Side-chain swaps in a minibinder against peptide-methionine (R)-S-oxide reductase

The target is a eukaryotic peptide-methionine (R)-S-oxide reductase.

Target sequence: MAAPSAPASIQKSEEEWQAILSPEQFRILRQKGTEPRGTGKYDKFYEEGIYHCAGCGTPLYKSSTKFNSGCGWPAFFEGFPGAINRFPDPDGRRTEITCAACGGHLGHVFKGEGFGTPTDERHCVNSISVKFAPANASQ

Starting minibinder sequence: GEGPNSVDGYTLADIKYYAEYFGDIEDEEEARRQLKEYLEENPLPGVPFSERQFRRVYRRFLRYLREYRRRNQ

The predicted pose of the binder on its target:
């Protein structure tokens, strides 16, 4: 059964993506890989600013939604409206989250874990899938 | 790329990456032991480590490991 197309506004072939992404970015964003636990640039990073899709530059998460889950990957409780798509994994265990603009794999979302955040959601995101822009950066 | 390209949460791309990462370990039993230790210490988010998961991942890992070694000899 063919998977539904992601409703992405940015259309590149996988070859085009491979030409512009680093090998690790390609494995994570396009091949749905997972960076090793506790190794990501943003795992224990709490600077004020905005996280953008590393593939297409779309704003995805504000730093104010980032929290310490203790799980070894960056965790956010909420993305910008319309920025994040969700797809249940074929095995039914987890729900994938992707950049809505380009379809880039971000990680997985978990619900009901009791972290006390406003949404009771944890967007467990690969650091490699995002790029941080500080709040005081020139616009 | 999604769907049938995973083994118990690990994508084939990740398993191939591990096989290349451990690819210079000459002894397959040592490579197996190091992979197991790594996956036990670093489970995927929301997917606890299990012996069954490891056995299935290792089967695919071993195919890629042997392929890597043939290419580099």
């Amino acid at each position: 059964m063919a998977a539904p197309s992601a409703p992405a506004s940015i259309q590149k072939s996988e070859e085009e993506w491979q030409a512009i992404l680093s090998p690790e970015q390609f494995r994570i964003l396009r091949q749905k890989g997972t960076e090793p636990r506790g190794t990501g640039k943003y795992d224990k990073f709490y600077e004020e600013g905005i996280y953008h899709c590393a593939g297409c530059g779309t704003p995805l998460y504000k730093s104010s939604t980032k929290f310490n889950s203790g799980c070894g990957w960056p965790a956010f409780f909420e993305g910008f409206p319309g920025a994040i798509n969700r797809f249940p994994d074929p095995d039914g265990r987890r729900t994938e989250i992707t950049c809505a603009a380009c379809g880039g794999h971000l990680g997985h979302v978990f619900k009901g874990e009791g972290f006390g955040t406003p949404t009771d959601e944890r967007h467990c995101v690969n650091s490699i899938s995002v790029k941080f822009a500080p709040a005081n950066a020139s616009q | 790329g999604e769907g049938p390209n995973s083994v118990d949460g690990y994508t084939l791309a990740d398993i191939k990456y591990y096989a290349e990462y451990f690819g210079d370990i000459e002894d397959e039993e040592e490579a197996r032991r190091q992979l197991k230790e790594y996956l036990e210490e670093n489970p995927l988010p929301g997917v606890p480590f299990s012996e069954r998961q490891f056995r299935r991942v290792y089967r695919r890992f071993l195919r890629y490991l042997r392929e890597y070694r043939r290419r580099n000899q």

All structures and binding outcomes here come from computed models of the complex, and none is measured.

The first mutant carries Tyr17Thr and is predicted to bind far worse than the parent sequence, meaning the best design so far, here the starting one. Tyr17, in the binder's first helix, lies against the target's Arg27. An aromatic ring offers a broad face to an arginine, and the short, branched threonine probably cannot replace it. The swap is dropped.

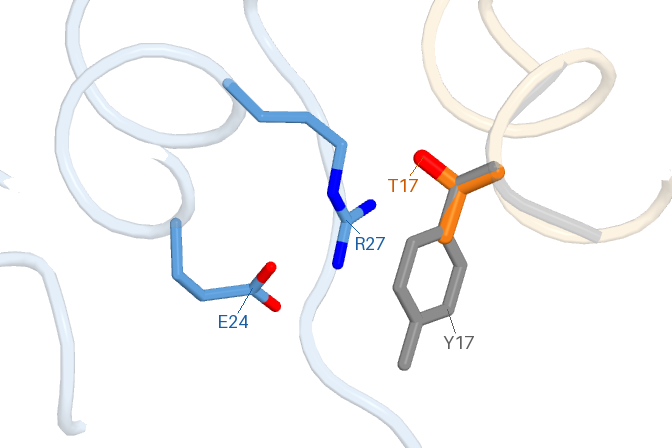
Tyr17Thr overlaid on the parent pose, with the old side chain gray, the new one orange and target residues Glu24 and Arg27 blue. Dashes in these pictures mark polar contacts in a single prediction; the text follows the consensus of the predictions, so the two can differ.

With Asn42Asp, the design is predicted to bind worse. Asn42 sits in the loop after the binder's second helix and rests against target Arg37. Aspartate might seem a natural partner for arginine, but the mutant cannot be placed reliably on the target, and the contacts do not explain why. Asn42 stays.

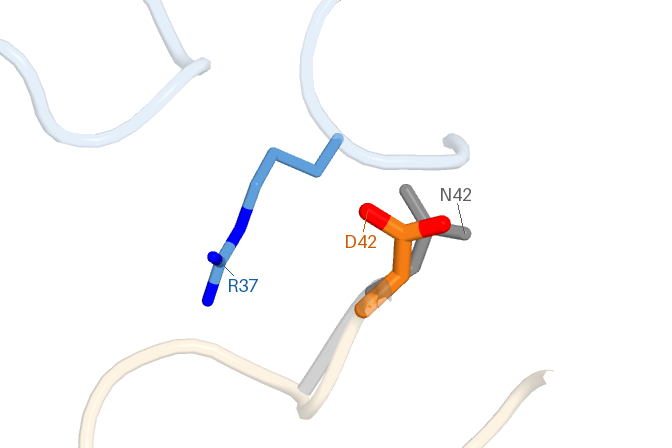
Asn42Asp beside target Arg37.

Thr11Arg is predicted to bind far worse. Thr11, in the loop leading into the binder's first helix, contacts target Lys32. Arginine brings a long, positively charged side chain next to that lysine, so crowding and charge repulsion are both plausible causes. The parent sequence is unchanged.

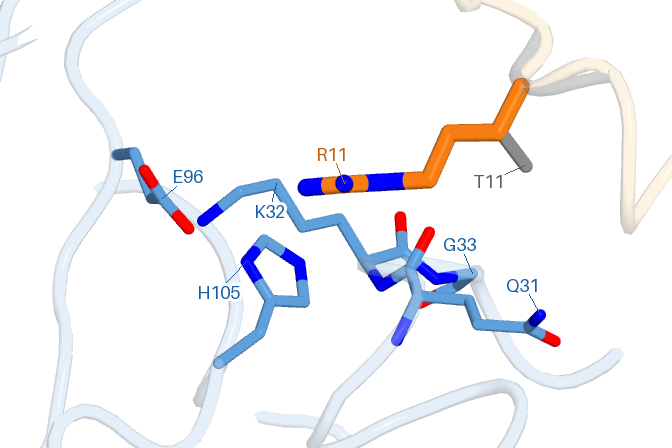
Thr11Arg overlaid on the parent pose, near target Gln31, Lys32, Gly33, Glu96 and His105.

The next mutant combines Thr11Ser with Asp14His, and its predicted binding is far worse. Asp14, in the binder's first helix, forms a salt bridge with target Arg27, lies against Gly33 and hydrogen bonds to the backbone of Thr34. Histidine lacks the negative charge that suits this site, while serine trims a methyl group beside target Lys32. Losing the aspartate is the likelier cause, but the pair does not separate the effects. Neither swap is kept from this mutant.

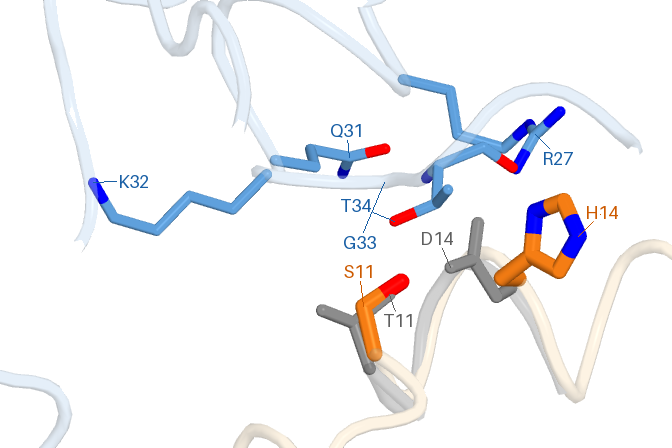
Thr11Ser and Asp14His overlaid on the parent pose, with target Arg27 and Gln31 through Thr34.

Glu2Arg gives a design predicted to bind much worse. Glu2 lies in the loop at the binder's N terminus and makes no consistent contact with the target, so no lost contact accounts for the result. Reversing a charge might disturb longer-range electrostatics or the binder's own structure. Glutamate is retained.

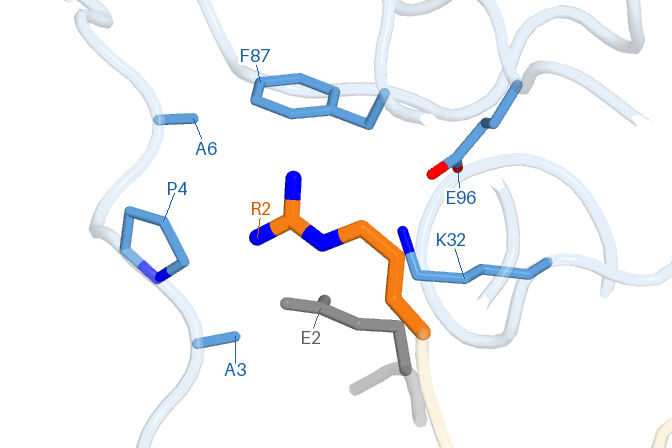
Glu2Arg overlaid on the parent pose, with target residues including Lys32, Phe87 and Glu96.

Together, Gly3Glu and Asp14Glu are predicted to bind far worse. The binder's Gly3 is a loop residue with no lasting target contact. At position 14, glutamate keeps the charge but adds a methylene, which may push the carboxylate beyond the spot where it can reach both Arg27 and the Thr34 backbone of the target. The loss of glycine's flexibility could also contribute, and both swaps are discarded.

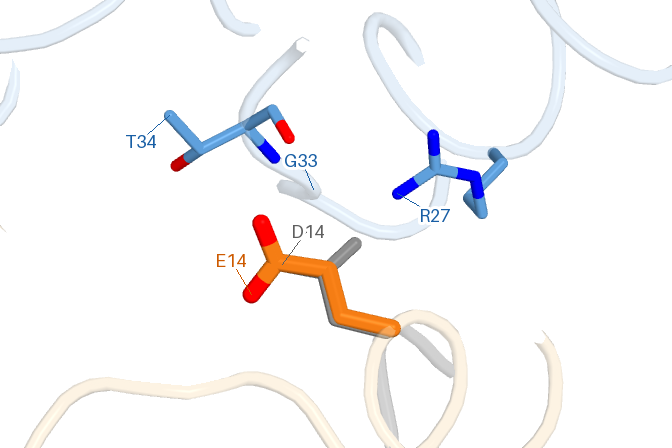
Asp14Glu overlaid on the parent pose, with target Arg27, Gly33 and Thr34.

Asp14Thr, made alone, is predicted to bind far worse. Threonine can form hydrogen bonds, but it has no charge for a salt bridge with target Arg27, and its branched shape may fit poorly against Gly33. This single swap gives direct evidence that the modelled interface depends on the binder's Asp14, which remains in place.

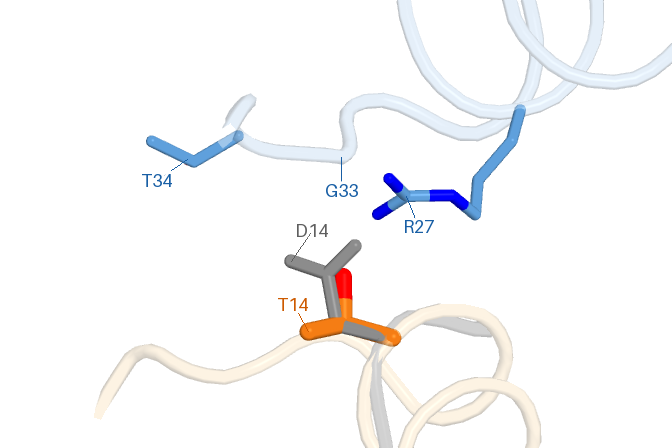
Asp14Thr overlaid on the parent pose, with target Arg27, Gly33 and Thr34.

For Tyr17Gln, the prediction is much worse binding. Glutamine is longer than threonine and comfortable in a helix, yet it too yields no dependable bound arrangement. With both polar replacements failing, the likely requirement is the flat ring against target Arg27, more than hydrogen bonding ability. Tyrosine stays.

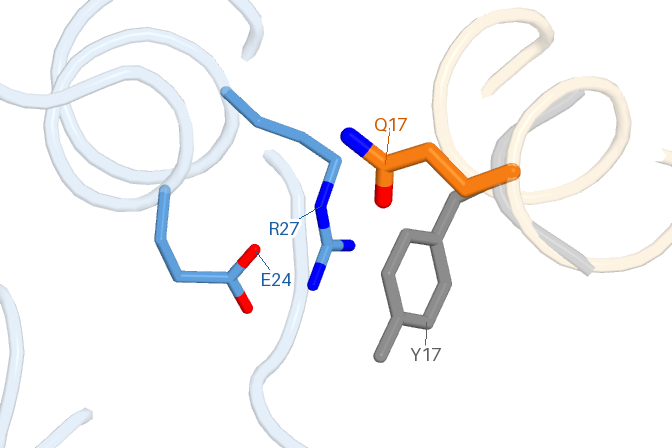
Tyr17Gln overlaid on the parent pose, near target Glu24 and Arg27.

The Pro43Ala mutant is predicted to bind worse. Pro43, in the loop after the binder's second helix, only grazes target Arg37 and Trp73. Proline restricts the backbone, so its value may lie in holding the loop in shape, which alanine would do less well. The swap is set aside.

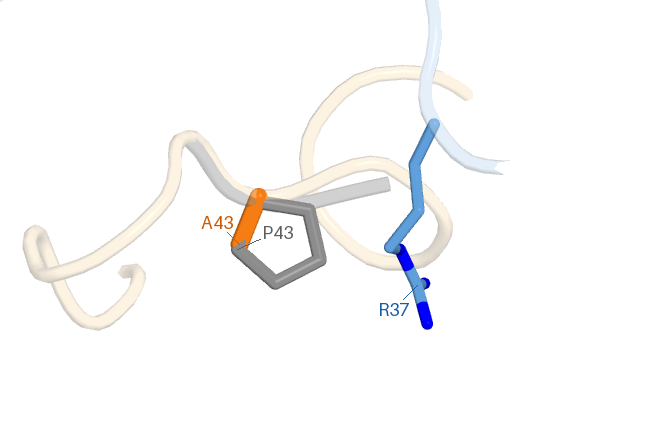
Pro43Ala beside target Arg37.

Tyr38Ile is predicted to bind far worse. Tyr38 belongs to the binder's second helix and makes only glancing contact with target Pro36, too little to explain so large an effect. The ring may help support the binder's fold, and isoleucine has a quite different shape. The parent sequence stands.

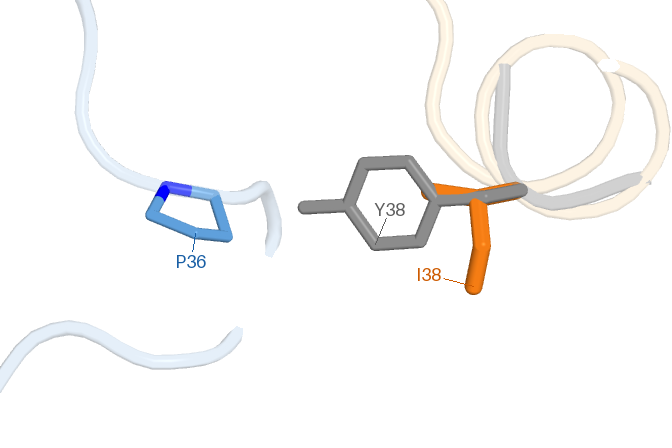
Tyr38Ile overlaid on the parent pose, next to target Pro36.

With Pro45Met, the design is predicted to bind better. In the binder's loop, Pro45 contacts target Trp73, Phe110 and Cys124, and its backbone hydrogen bonds to Arg94. Methionine keeps all of these and also reaches target Thr34, Gly107, Val125 and Asn126. Its long, flexible, nonpolar side chain appears to fill this aromatic-lined pocket more fully, a reasonable fit for an enzyme that acts on oxidized methionine. Nearby, binder Pro43 settles against target Arg37, while binder Leu44 loses its contact with target Thr34. This mutant becomes the parent sequence.

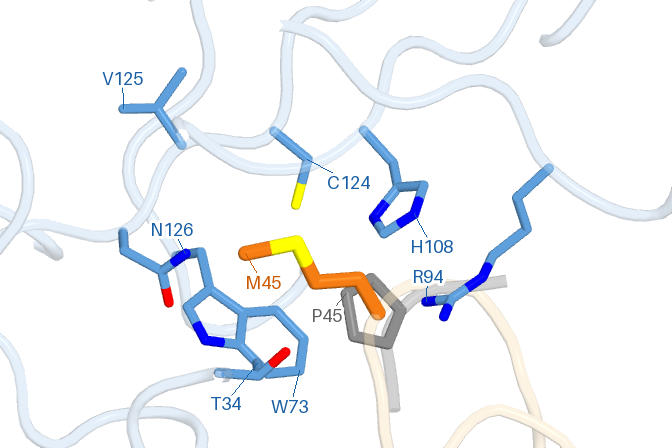
Pro45Met among target Thr34, Trp73, Arg94, His108, Cys124, Val125 and Asn126.

On that background, Gly9Gln with Asp14Leu is predicted to bind far worse. The binder's Gly9 is a loop residue that now just brushes target Arg94, and glutamine adds bulk there. Leucine at position 14 resembles aspartate in shape, but its side chain can make neither the salt bridge to target Arg27 nor the hydrogen bond to Thr34. That fits the earlier losses at this position, although Gly9Gln may share the blame. Both are dropped.

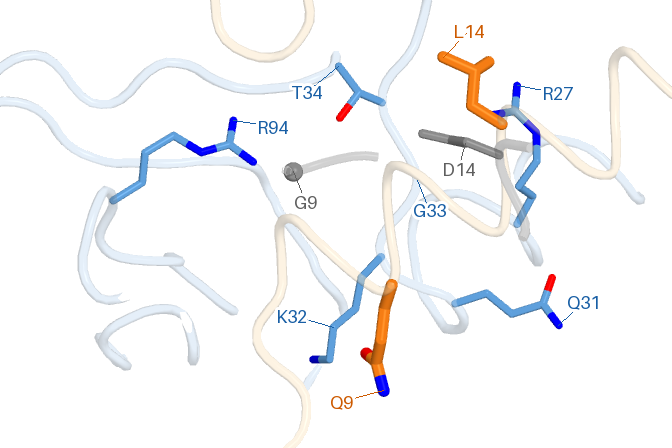
Gly9Gln and Asp14Leu overlaid on the parent pose, with target residues including Arg27, Thr34 and Arg94.

Pro43Leu leads to much worse predicted binding. The binder's Pro43 now rests on target Arg37, close in sequence to the pocket-filling Met45. Since both the small alanine and the larger leucine lose ground, proline's constraint on the backbone probably matters more than side-chain size. Proline is kept.

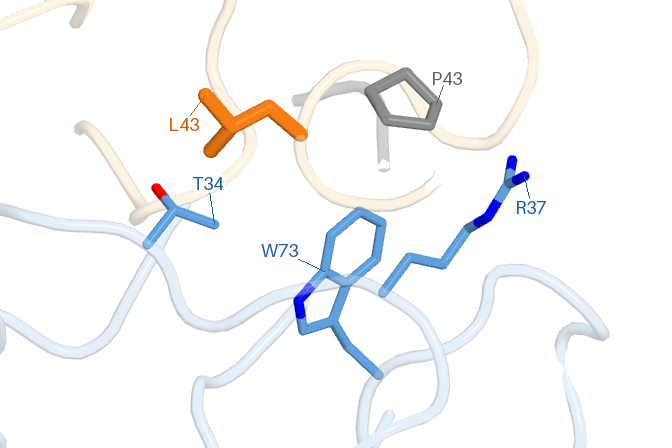
Pro43Leu overlaid on the parent pose, with target Thr34, Arg37 and Trp73.

The Ala13Gly mutant is predicted to bind far worse. Ala13, in the binder's first helix, sits against target Gln31. Glycine removes the methyl group and tends to loosen helices, which could also unsettle the binder's neighboring Asp14 and Tyr17. Alanine stays.

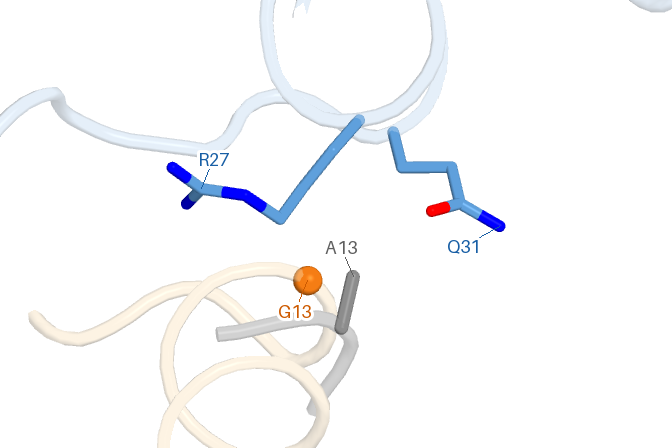
Ala13Gly near target Arg27 and Gln31.

With Gly46Met, predicted binding is far worse. Gly46 follows Met45 in the binder's loop and only skims target Phe110. Methionine might seem able to add nonpolar contact there, but the models find no convincing placement for the mutant. The loop may need a backbone bend that glycine allows, or may lack room for a side chain. The swap is not kept.

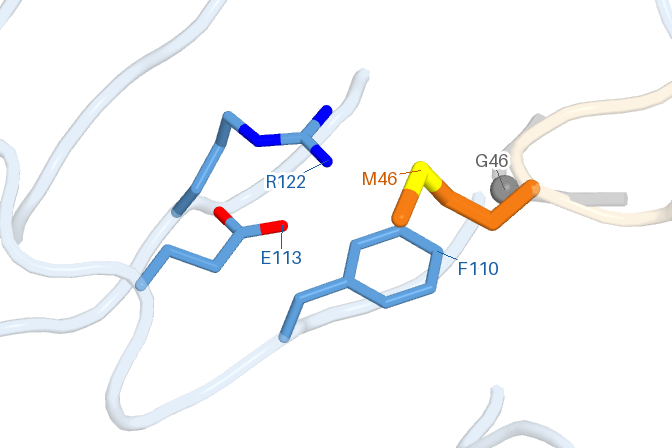
Gly46Met with target Phe110, Glu113 and Arg122.

Thr11Ser, made alone, is predicted to bind far better. Where threonine leans on target Lys32, serine makes only light contact with Gln31, Lys32 and Gly33, and binder Leu44 gains a contact with target Arg94. These changes do not readily explain the size of the gain. Removing a methyl group may let the binder seat more comfortably, which would also fit the loss with bulky arginine. The result points to Asp14His as the problem in the earlier pair, though that mutant also lacked Met45. Ser11 joins the parent sequence.

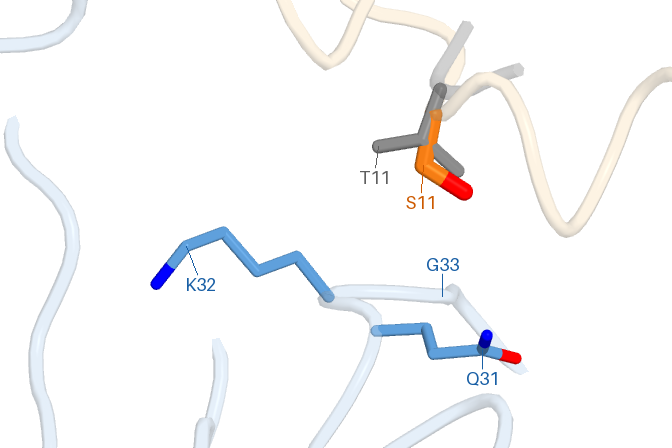
Thr11Ser beside target Gln31, Lys32 and Gly33.

The mutant pairing Lys36Arg with Val47Phe is predicted to bind better. Position 36, in the binder's second helix, has no persistent target contact with either side chain. In the loop, Val47 contacts target Arg94, whereas phenylalanine lies against both Arg93 and Arg94. Binder Leu44 meanwhile shifts from target Arg94 back to Thr34. Aromatic rings pair well with arginines, making Phe47 the more plausible contributor, but neither swap is tested alone. Both are carried forward.

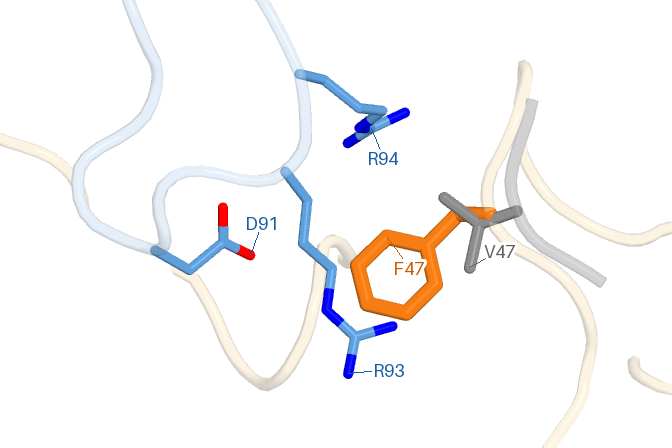
Val47Phe with target Asp91, Arg93 and Arg94.

Tyr38Ile, made on this updated parent sequence, is predicted to bind far worse. The binder's Tyr38 still has only a marginal contact with target Pro36, so the contacts again leave the loss unexplained. The same outcome in two backgrounds suggests a structural role that gains elsewhere cannot cover. Tyrosine is retained.

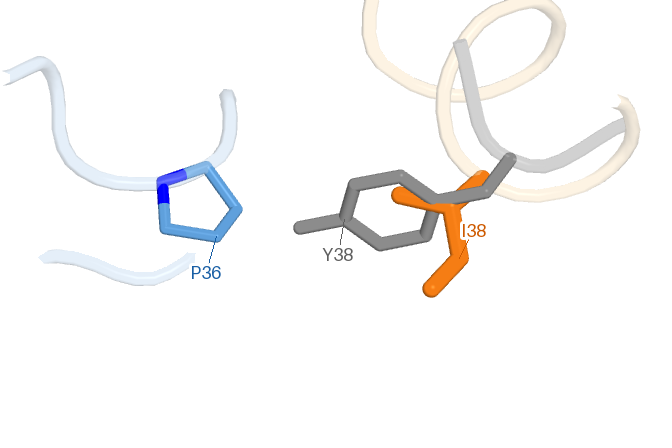
Tyr38Ile next to target Pro36.

The best design overall carries Thr11Ser, Lys36Arg, Pro45Met and Val47Phe. It is predicted to bind far better than the starting sequence, and its interface is modelled with confidence.

Final sequence: GEGPNSVDGYSLADIKYYAEYFGDIEDEEEARRQLREYLEENPLMGFPFSERQFRRVYRRFLRYLREYRRRNQ

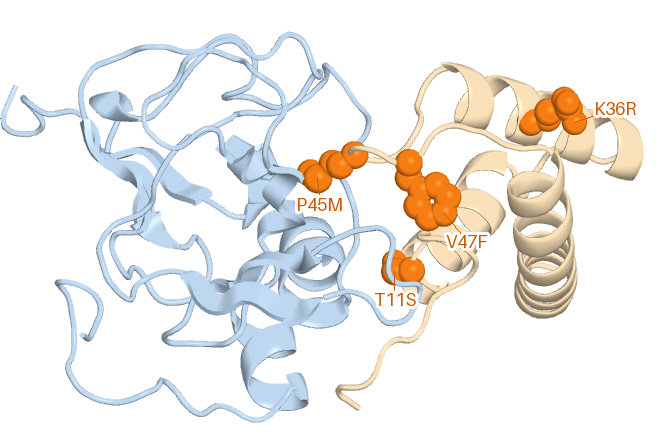
The whole final complex, with the target pale blue, the binder pale orange and the side chains that differ from the start as orange spheres.

The predictions favor a binder that holds this target through a helix and a loop. In the first helix, they favor aspartate at position 14 to engage target Arg27 and the Thr34 backbone, tyrosine's ring at 17 against the same arginine, and alanine at 13 against target Arg27 and Gln31. Just before the helix, a small serine is preferred at 11, and the backbone of binder Gly9 hydrogen bonds to target Arg94.

In the loop after the second helix, they favor methionine at 45, reaching into the target pocket formed by Trp73, Phe110 and Cys124 while its backbone bonds to Arg94. Binder Leu44 covers target Thr34, and an aromatic side chain at 47 appears to suit target Arg93 and Arg94, although that evidence comes from a paired swap.

The changes to avoid, by these predictions, are replacing the binder's Asp14, removing the ring at 17, putting a bulky positive residue at 11 and putting glycine at 13. The binder's Glu2, Tyr38, Asn42, Pro43 and Gly46 are also best left alone, since every swap tried there lowers predicted binding, even where direct contact with the target is slight or absent.